Minibinder designs against a Eubacteriales recombinase family protein

A tryptophan, with a phenylalanine as its neighbour, marks the largely helical site considered here on a recombinase family protein from Eubacteriales. The sequence used may be only one domain of that protein, and the binder is a 65-residue minibinder.

Target sequence: MEGQKREWIYCAIDAPEDSGNTLKDQRQQLMDYAEQMGFEIAGSASDTGRQPFWERSGFCEFIESAKNGRTDILLLASLHCIGHTAMQLAQFQAMAGSLGIEVYSPMTGAMQFCQ

Starting binder sequence: SRRAYRLADRVYKLFVQMARLDMKIEAAEEAGKKKKAERLQRKYMRKLRMRLRVKAKFQRAKAAQ

Predicted structure:
């Protein structure tokens, strides 16, 4: 019926280095979920540090894929991977909705954003 | 398509500009700089209006594919 949805797996931690293997654990969890859902993996990226999401190189890779029409879904462990303030999360949610990007996490499934 | 890409790029850049303005507005309000905050809020609203126009163009271009 519809074509298979293409997804980016995005992993992020606030620490400058992944000494606790948190990114590896996120990636494994997200890979397992993508297989369960039957998503085609369009790409993956990860970031460390506390810079805003628009300054992160991994997030920018995802955005370029989405701008090119190659990605429909962003898969992440939680919205904390994007930001921690209500304002940052609201801006991200509005951006995702405007660009037609669906956001999924294993704990919630598809996240519903306002129009 | 190249048109859809350019429109998506414009939408995203406007979101980033508005996010940066939000941070500046918050900082001005915390500093008690009411006139600065009001000027920045007017700039934010102009960006929002532009973003809504570009979003509509993007959605039409995407639907035409």
């Amino acid at each position: 019926m519809e074509g298979q949805k293409r997804e980016w797996i995005y992993c992020a931690i606030d620490a400058p280095e992944d000494s606790g293997n948190t990114l590896k654990d996120q990636r494994q969890q997200l890979m397992d979920y993508a297989e369960q859902m039957g998503f085609e993996i369009a790409g993956s990226a990860s970031d460390t540090g506390r810079q805003p999401f628009w300054e992160r190189s991994g997030f920018c890779e995802f955005i370029e894929s989405a701008k090119n029409g190659r990605t429909d879904i962003l898969l992440l462990a939680s919205l904390h991977c994007i930001g921690h303030t209500a304002m940052q999360l609201a801006q991200f949610q509005a951006m995702a909705g405007s660009l037609g990007i669906e956001v999924y996490s294993p704990m919630t499934g598809a996240m519903q954003f306002c129009q | 398509s190249r048109r859809a890409y350019r429109l998506a790029d414009r939408v995203y850049k406007l979101f980033v500009q508005m996010a940066r303005l939000d941070m500046k507005i918050e900082a001005a309000e915390e500093a008690g700089k009411k006139k600065k905050a009001e000027r920045l809020q007017r700039k934010y609203m102009r960006k929002l209006r532009m973003r809504l126009r570009v979003k509509a163009k993007f959605q039409r271009a995407k639907a035409a594919q």

All structures and binding changes here are computed, and none has been checked by experiment. Each design mutates the working design, meaning the best binder so far, and is compared with it.

At the start, binder helix 1 runs from target E64, K67 and N68, past the tryptophan W54 and its nonpolar surroundings, to M87 and Q91. Binder helix 2 reaches target Q91, S98 and L99.

Design 1. D22L is predicted to be harmless, with no clear gain either. In helix 1, binder D22 rests against target M87 and hydrogen bonds to target Q91. Leucine keeps the M87 contact but cannot make the hydrogen bond, and binder Y44 also loses its bond to Q91. A nonpolar neighbour for the methionine may offset these losses. The starting binder remains the working design.

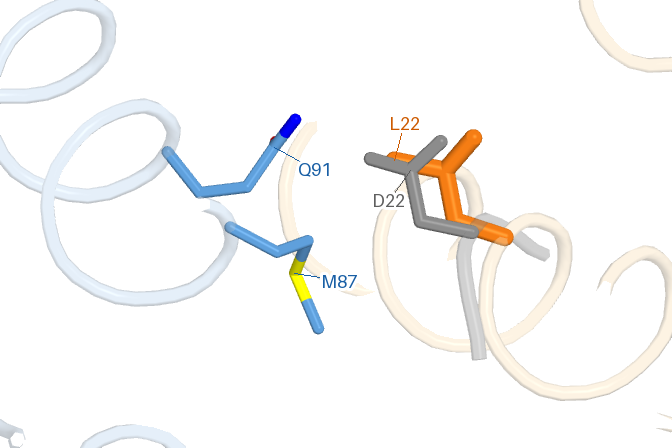
Binder mutation D22L beside target M87 and Q91, with the old side chain in gray, the new one in orange and target residues in blue. Throughout, dashed lines are the polar contacts of just the one model drawn; a bond that most other predictions lack is treated as absent in the text.

Design 2. Y12F/K62L is predicted to destabilize the complex severely. Binder Y12, in helix 1, lies among target F59, I63, K67 and M95. Phenylalanine, lacking the hydroxyl, leaves F59 and meets W54 instead. In helix 2, binder K62 only grazes target L99 and G100, and leucine makes no lasting contact. These modest shifts do not explain so large a drop, and neither mutation is kept.

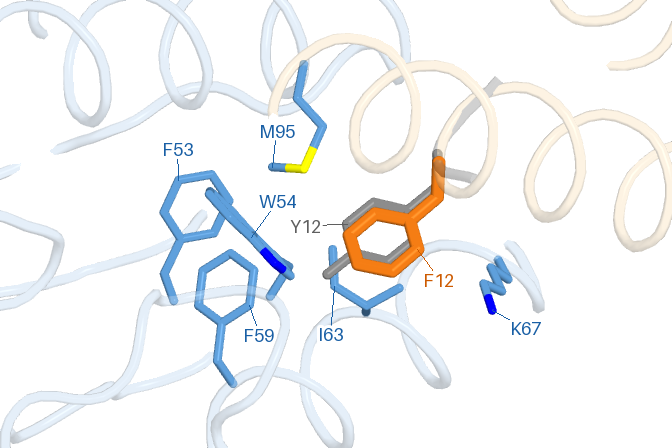
Binder mutation Y12F among target F53, W54, F59, I63, K67 and M95.

Design 3. Y12W/K62R is predicted to bind more tightly. Binder W12 keeps the tyrosine's partners and adds target W54, while binder R62 hydrogen bonds to the backbone of target K67. Binder F15 shifts from target A94 and S98 toward F53, W54 and Q91, and binder Y44 loses its bond to Q91. The broad indole plausibly covers the nonpolar patch more fully, though the arginine could also contribute. Both mutations enter the working design.

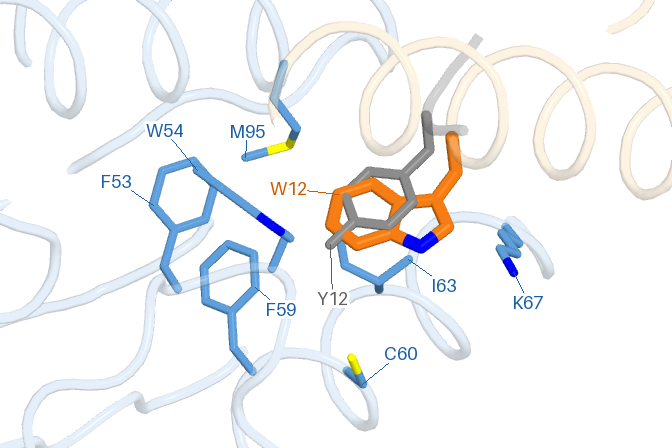
Binder mutation Y12W among target F53, W54, F59, C60, I63, K67 and M95.

Design 4. Y5E/A19Q, both in helix 1, is predicted to be very damaging. Binder Y5 hydrogen bonds to target E64 and lies against K67 and N68, whereas glutamate retains only N68 and brings a negative charge toward the acidic E64. Binder Q19 keeps the alanine's contact with target W54 and adds a hydrogen bond to Q91, as binder D22 loses its own. Binder R62 finds the backbone of target L99. Losing the tyrosine's contacts is one likely cost, but the glutamine may share the blame, and the pair is dropped.

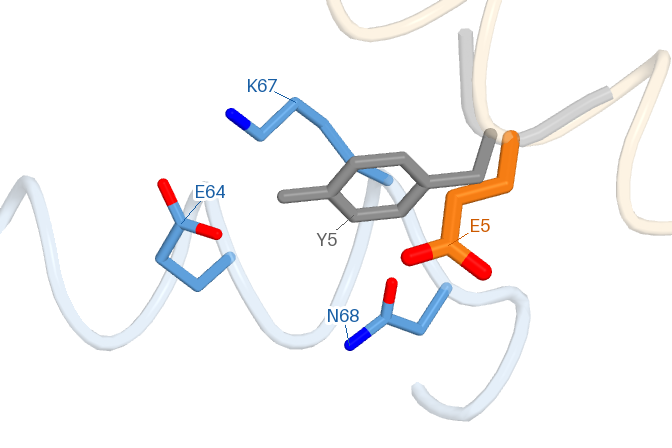
Binder mutation Y5E near target E64, K67 and N68.

Design 5. D22L, now in the W12/R62 background, is predicted to leave binding about the same. The aspartate's contact with target M87 and its hydrogen bond to target Q91 both disappear, and the leucine only brushes Q91. This suggests that the aspartate contributes little overall. The working design is unchanged.

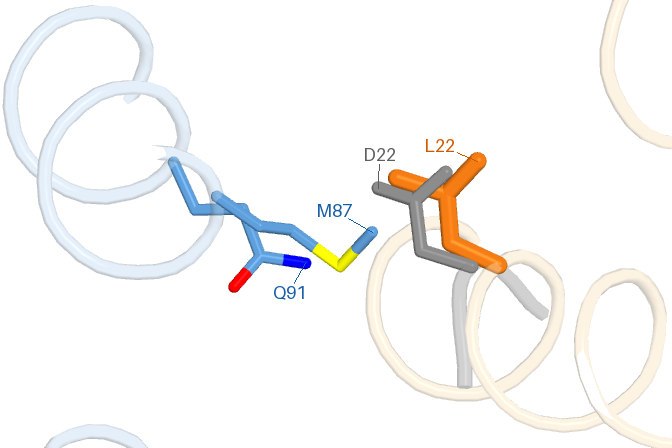
Binder mutation D22L with target M87 and Q91.

Design 6. F15I is predicted to stabilize the complex. In the middle of helix 1, binder F15 touches target F53, W54, Q91 and M95, and isoleucine keeps only M95. Its neighbours gain, however: binder W12 reaches target F53, binder A19 meets target Q91, and binder Y44 recovers its bond to Q91, although binder V11 slips off target L99. The smaller side chain probably relieves crowding and lets the helix settle. F15I, whose effect is seen here in isolation, is carried forward.

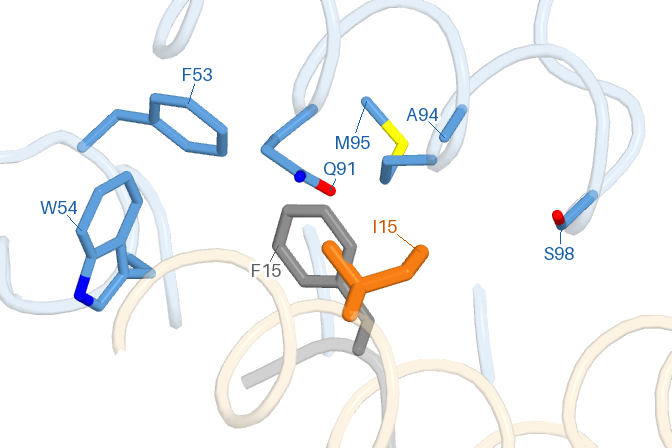
Binder mutation F15I among target F53, W54, Q91, A94, M95 and S98.

Design 7. With I15 in place, D22L is predicted to be tolerated without improving binding. Leucine takes over the aspartate's contact with target M87, and the hydrogen bonds from binder positions 22 and 44 to target Q91 are lost. Neither bond appears essential. The working design keeps D22.

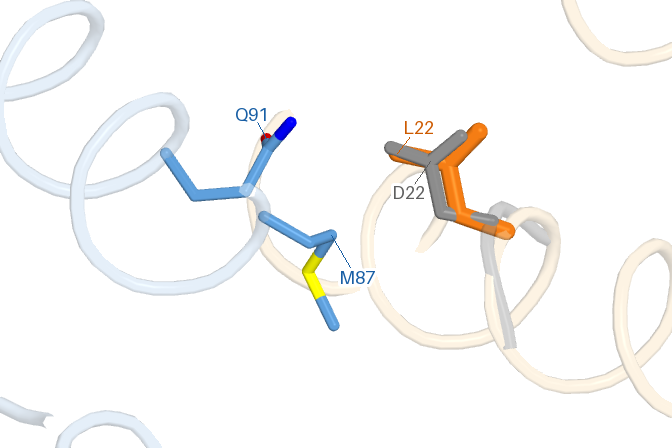
Binder mutation D22L next to target M87 and Q91.

Design 8. F58P/R62K, both in helix 2, is predicted to bind worse. Binder F58 leans on target L99, while binder R62 is by now only loosely near target A66, K67 and G69. Neither replacement holds a contact, and binder K55 leaves target S98. Proline removes an aromatic partner for the leucine and lacks the backbone NH that a helix needs, so it is the likelier cause, although it is not tested alone. Both mutations are set aside.

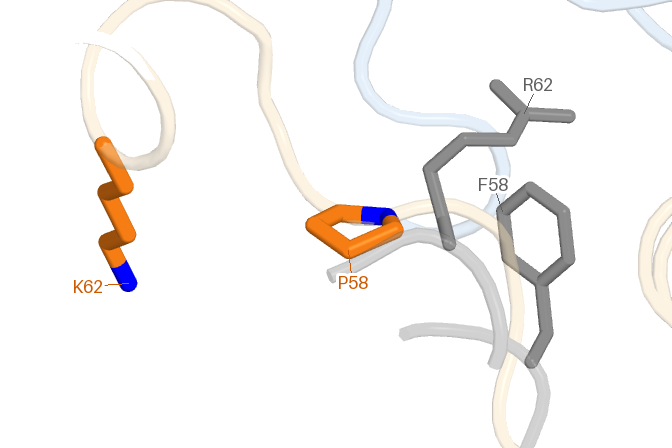
Binder mutations R62K and F58P, with the old binder laid onto the new pose and no target residue close enough to be drawn.

Design 9. Y5V/W12Y is predicted to bind more weakly. Binder V5 touches target N68 but loses the tyrosine's bond to E64 and its contact with K67. Binder Y12 keeps target I63, K67 and M95 but misses the aromatic F53, W54 and F59 that tryptophan reaches. Both side chains shrink, and either loss of coverage could account for the result. Y5 and W12 stay.

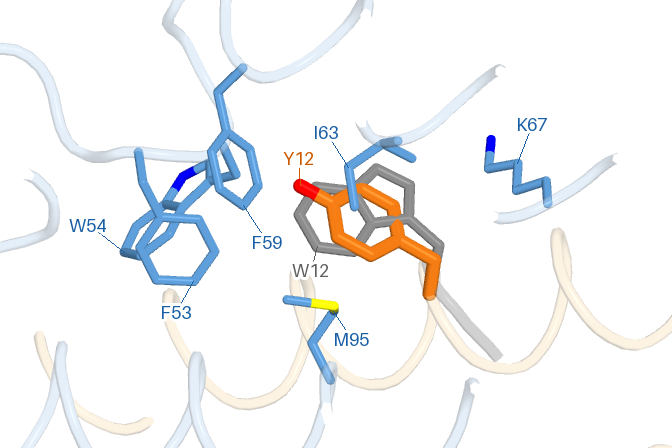
Binder mutation W12Y among target F53, W54, F59, I63, K67 and M95.

Design 10. Y5S/V11F is predicted to be very harmful. Binder S5 swaps the tyrosine's contacts with target E64, K67 and N68 for a hydrogen bond to the K67 backbone. Further along helix 1, binder V11 lies at the fringe of target S98 and L99, and phenylalanine presses against A94 and S98. Binder R51 gains a bond to target Q91 while binder A19 loses touch with it. Serine may cover too little surface, or the new ring may displace the helix. The pair is not retained.

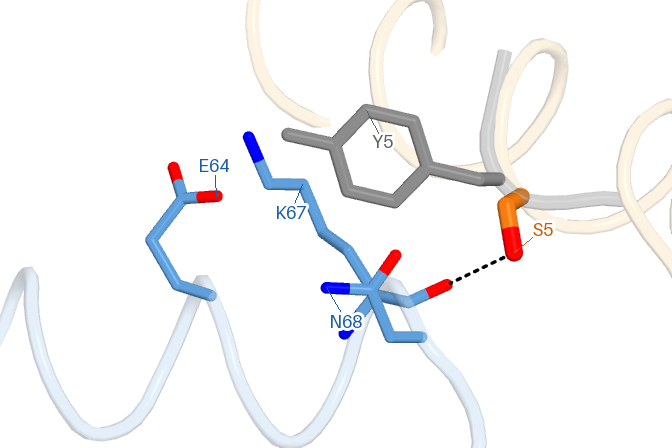
Binder mutation Y5S near target E64, K67 and N68.

Design 11. I15Y/D22Q is predicted to bind far worse. Binder I15 contacts target M95, while tyrosine extends to A94 and S98 as well, hydrogen bonding to S98 and the A94 backbone. Binder Q22 stays against target M87 without the aspartate's bond to Q91, and binder Y44 loses its bond too. D22L sheds the same bonds at no evident cost, so suspicion falls on the tyrosine. Renewed crowding at position 15 would agree with design 6, though the glutamine is not ruled out. Neither mutation is adopted.

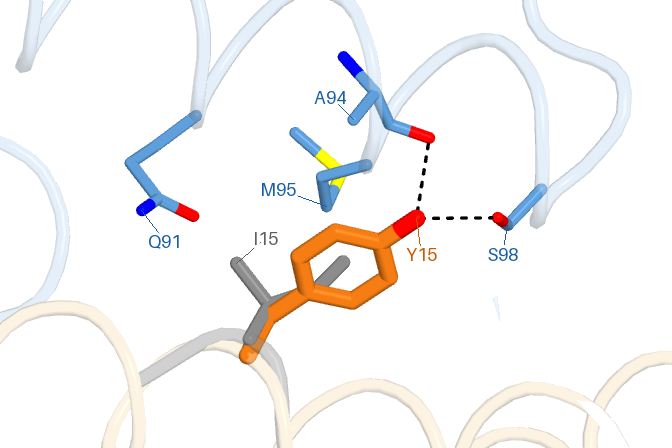
Binder mutation I15Y beside target Q91, A94, M95 and S98.

Design 12. Q59T is predicted to make no real difference. Binder Q59, in helix 2, skims target G97 and S98, and the shorter threonine has no persistent contact. Binder V11 returns to target L99. The glutamine seems to offer little to lose in this pose, and it remains in the working design.

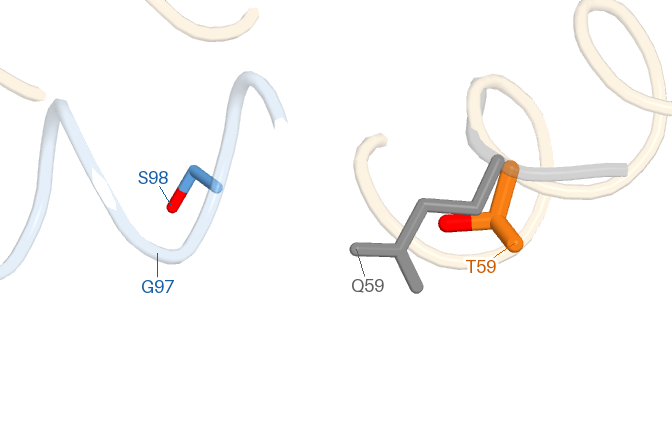
Binder mutation Q59T near target G97 and S98.

Design 13. D22L/R51W is predicted to be advantageous. In helix 2, binder R51 hovers near target Q91, A94 and S98, whereas tryptophan sits against A94 and hydrogen bonds to S98. Binder L22 keeps target M87, with the bonds from binder positions 22 and 44 to Q91 lost as before. New hydrogen bonds join the binder I15 backbone to target Q91 and binder Q59 to the target S98 backbone. Since D22L alone is neutral in this background, R51W probably supplies the gain, its indole offering a flat face to the alanine and an NH to the serine. Both mutations join the working design.

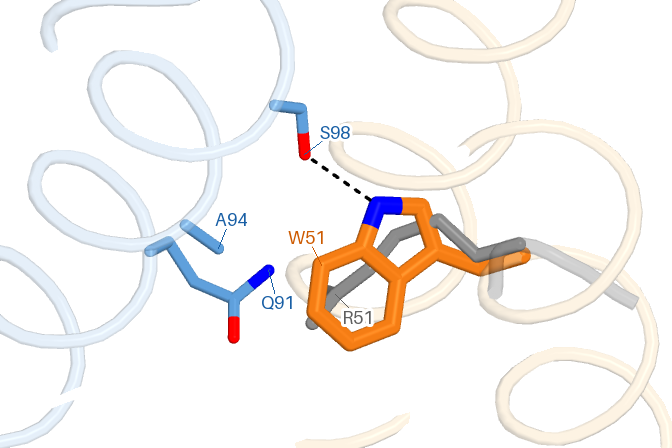
Binder mutation R51W beside target Q91, A94 and S98.

Design 14. A8D/M23V is predicted to be severely damaging. In helix 1 of the working design, binder A8 fits against target K67, and binder M23 spans target W54 and M87. The variant cannot be placed reliably, so its contacts are unknown. Aspartate may be too large or polar for the alanine's place and valine too short for the methionine's, and both are poorer helix formers, but these are conjectures. The pair is discarded.

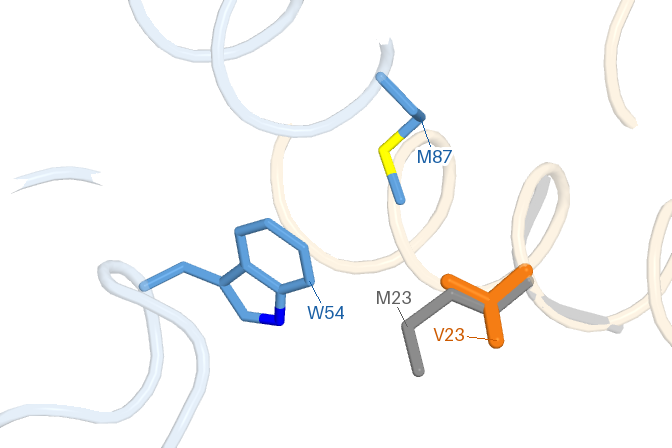
Binder mutation M23V with target W54 and M87, the variant laid onto the earlier design's pose.

Design 15. R20H is predicted to be harmless but no better. Binder R20, in helix 1, has only glancing contact with target W54 and E55, while histidine hydrogen bonds to W54. The extra bond brings no clear benefit, perhaps because water competes for it at the rim of the interface. R20 stays.

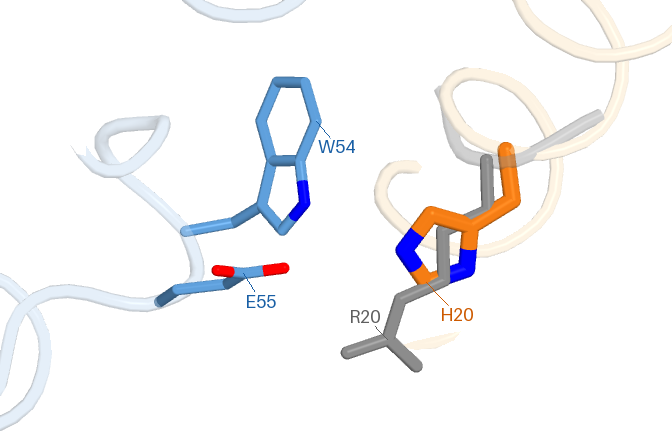
Binder mutation R20H near target W54 and E55.

Design 16. Y5F/D9F is predicted to destabilize the complex greatly. In the working design, binder Y5 bonds to target E64, and binder D9, a helical turn away, forms a salt bridge with target K67. Phenylalanine can make neither interaction, which may explain the result. The modelled arrangement is too uncertain to give new contacts, however, and the two effects cannot be separated. Neither mutation is kept.

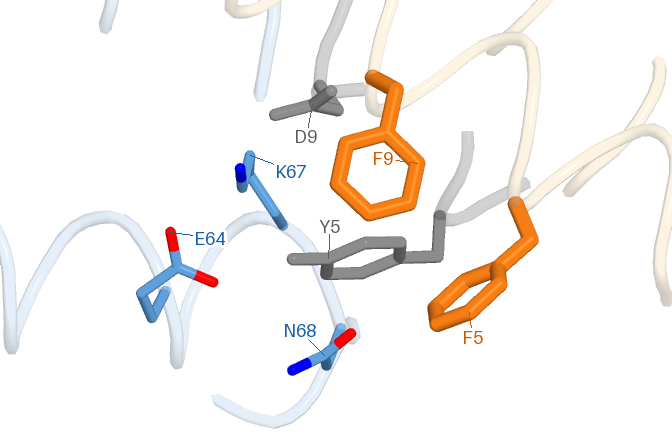
Binder mutations Y5F and D9F with target E64, K67 and N68.

The best binder overall is design 13, which differs from the start by Y12W/F15I/D22L/R51W/K62R. It is predicted to bind far better than the starting binder, and its interface is modelled with confidence.

Final binder sequence: SRRAYRLADRVWKLIVQMARLLMKIEAAEEAGKKKKAERLQRKYMRKLRMWLRVKAKFQRARAAQ

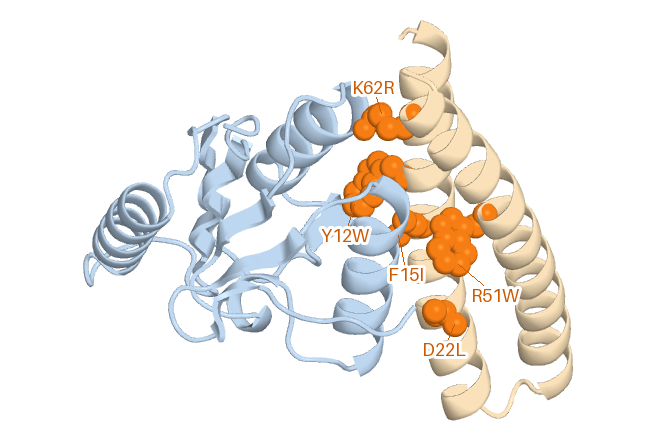
The whole final complex, with the target in pale blue, the binder in pale orange and the side chains that differ from the start as orange spheres.

At the centre of this site, the predictions favor a large aromatic beside a smaller aliphatic residue. Binder W12 covers target F53, W54, F59, I63, K67 and M95, although it is never tested alone, and binder I15 fits against A94 and M95. Binder V16, A19 and M23 line target W54. Position 22, next to target M87, accepts aspartate or leucine.

At the polar end, the predictions favor keeping binder Y5 for target E64, K67 and N68, with a small A8 and an acidic D9 against K67. Every design that replaces Y5 fares worse, though each carries a second mutation. On helix 2, they favor tryptophan at binder position 51 for target A94 and S98, and keeping F58 against target L99. In the final model, binder K55 touches S98, and binder Q59 and R62 bond to the target backbone, though those bonds come and go between designs.

The predictions argue against an aromatic ring at binder position 15 and, less directly, against smaller rings at 12, proline within helix 2, and the combinations A8D/M23V and Y5F/D9F. They also give no reason to pursue hydrogen bonds for their own sake, since H20 adds one to no clear effect and Y15 makes new ones in a design predicted to bind much more weakly.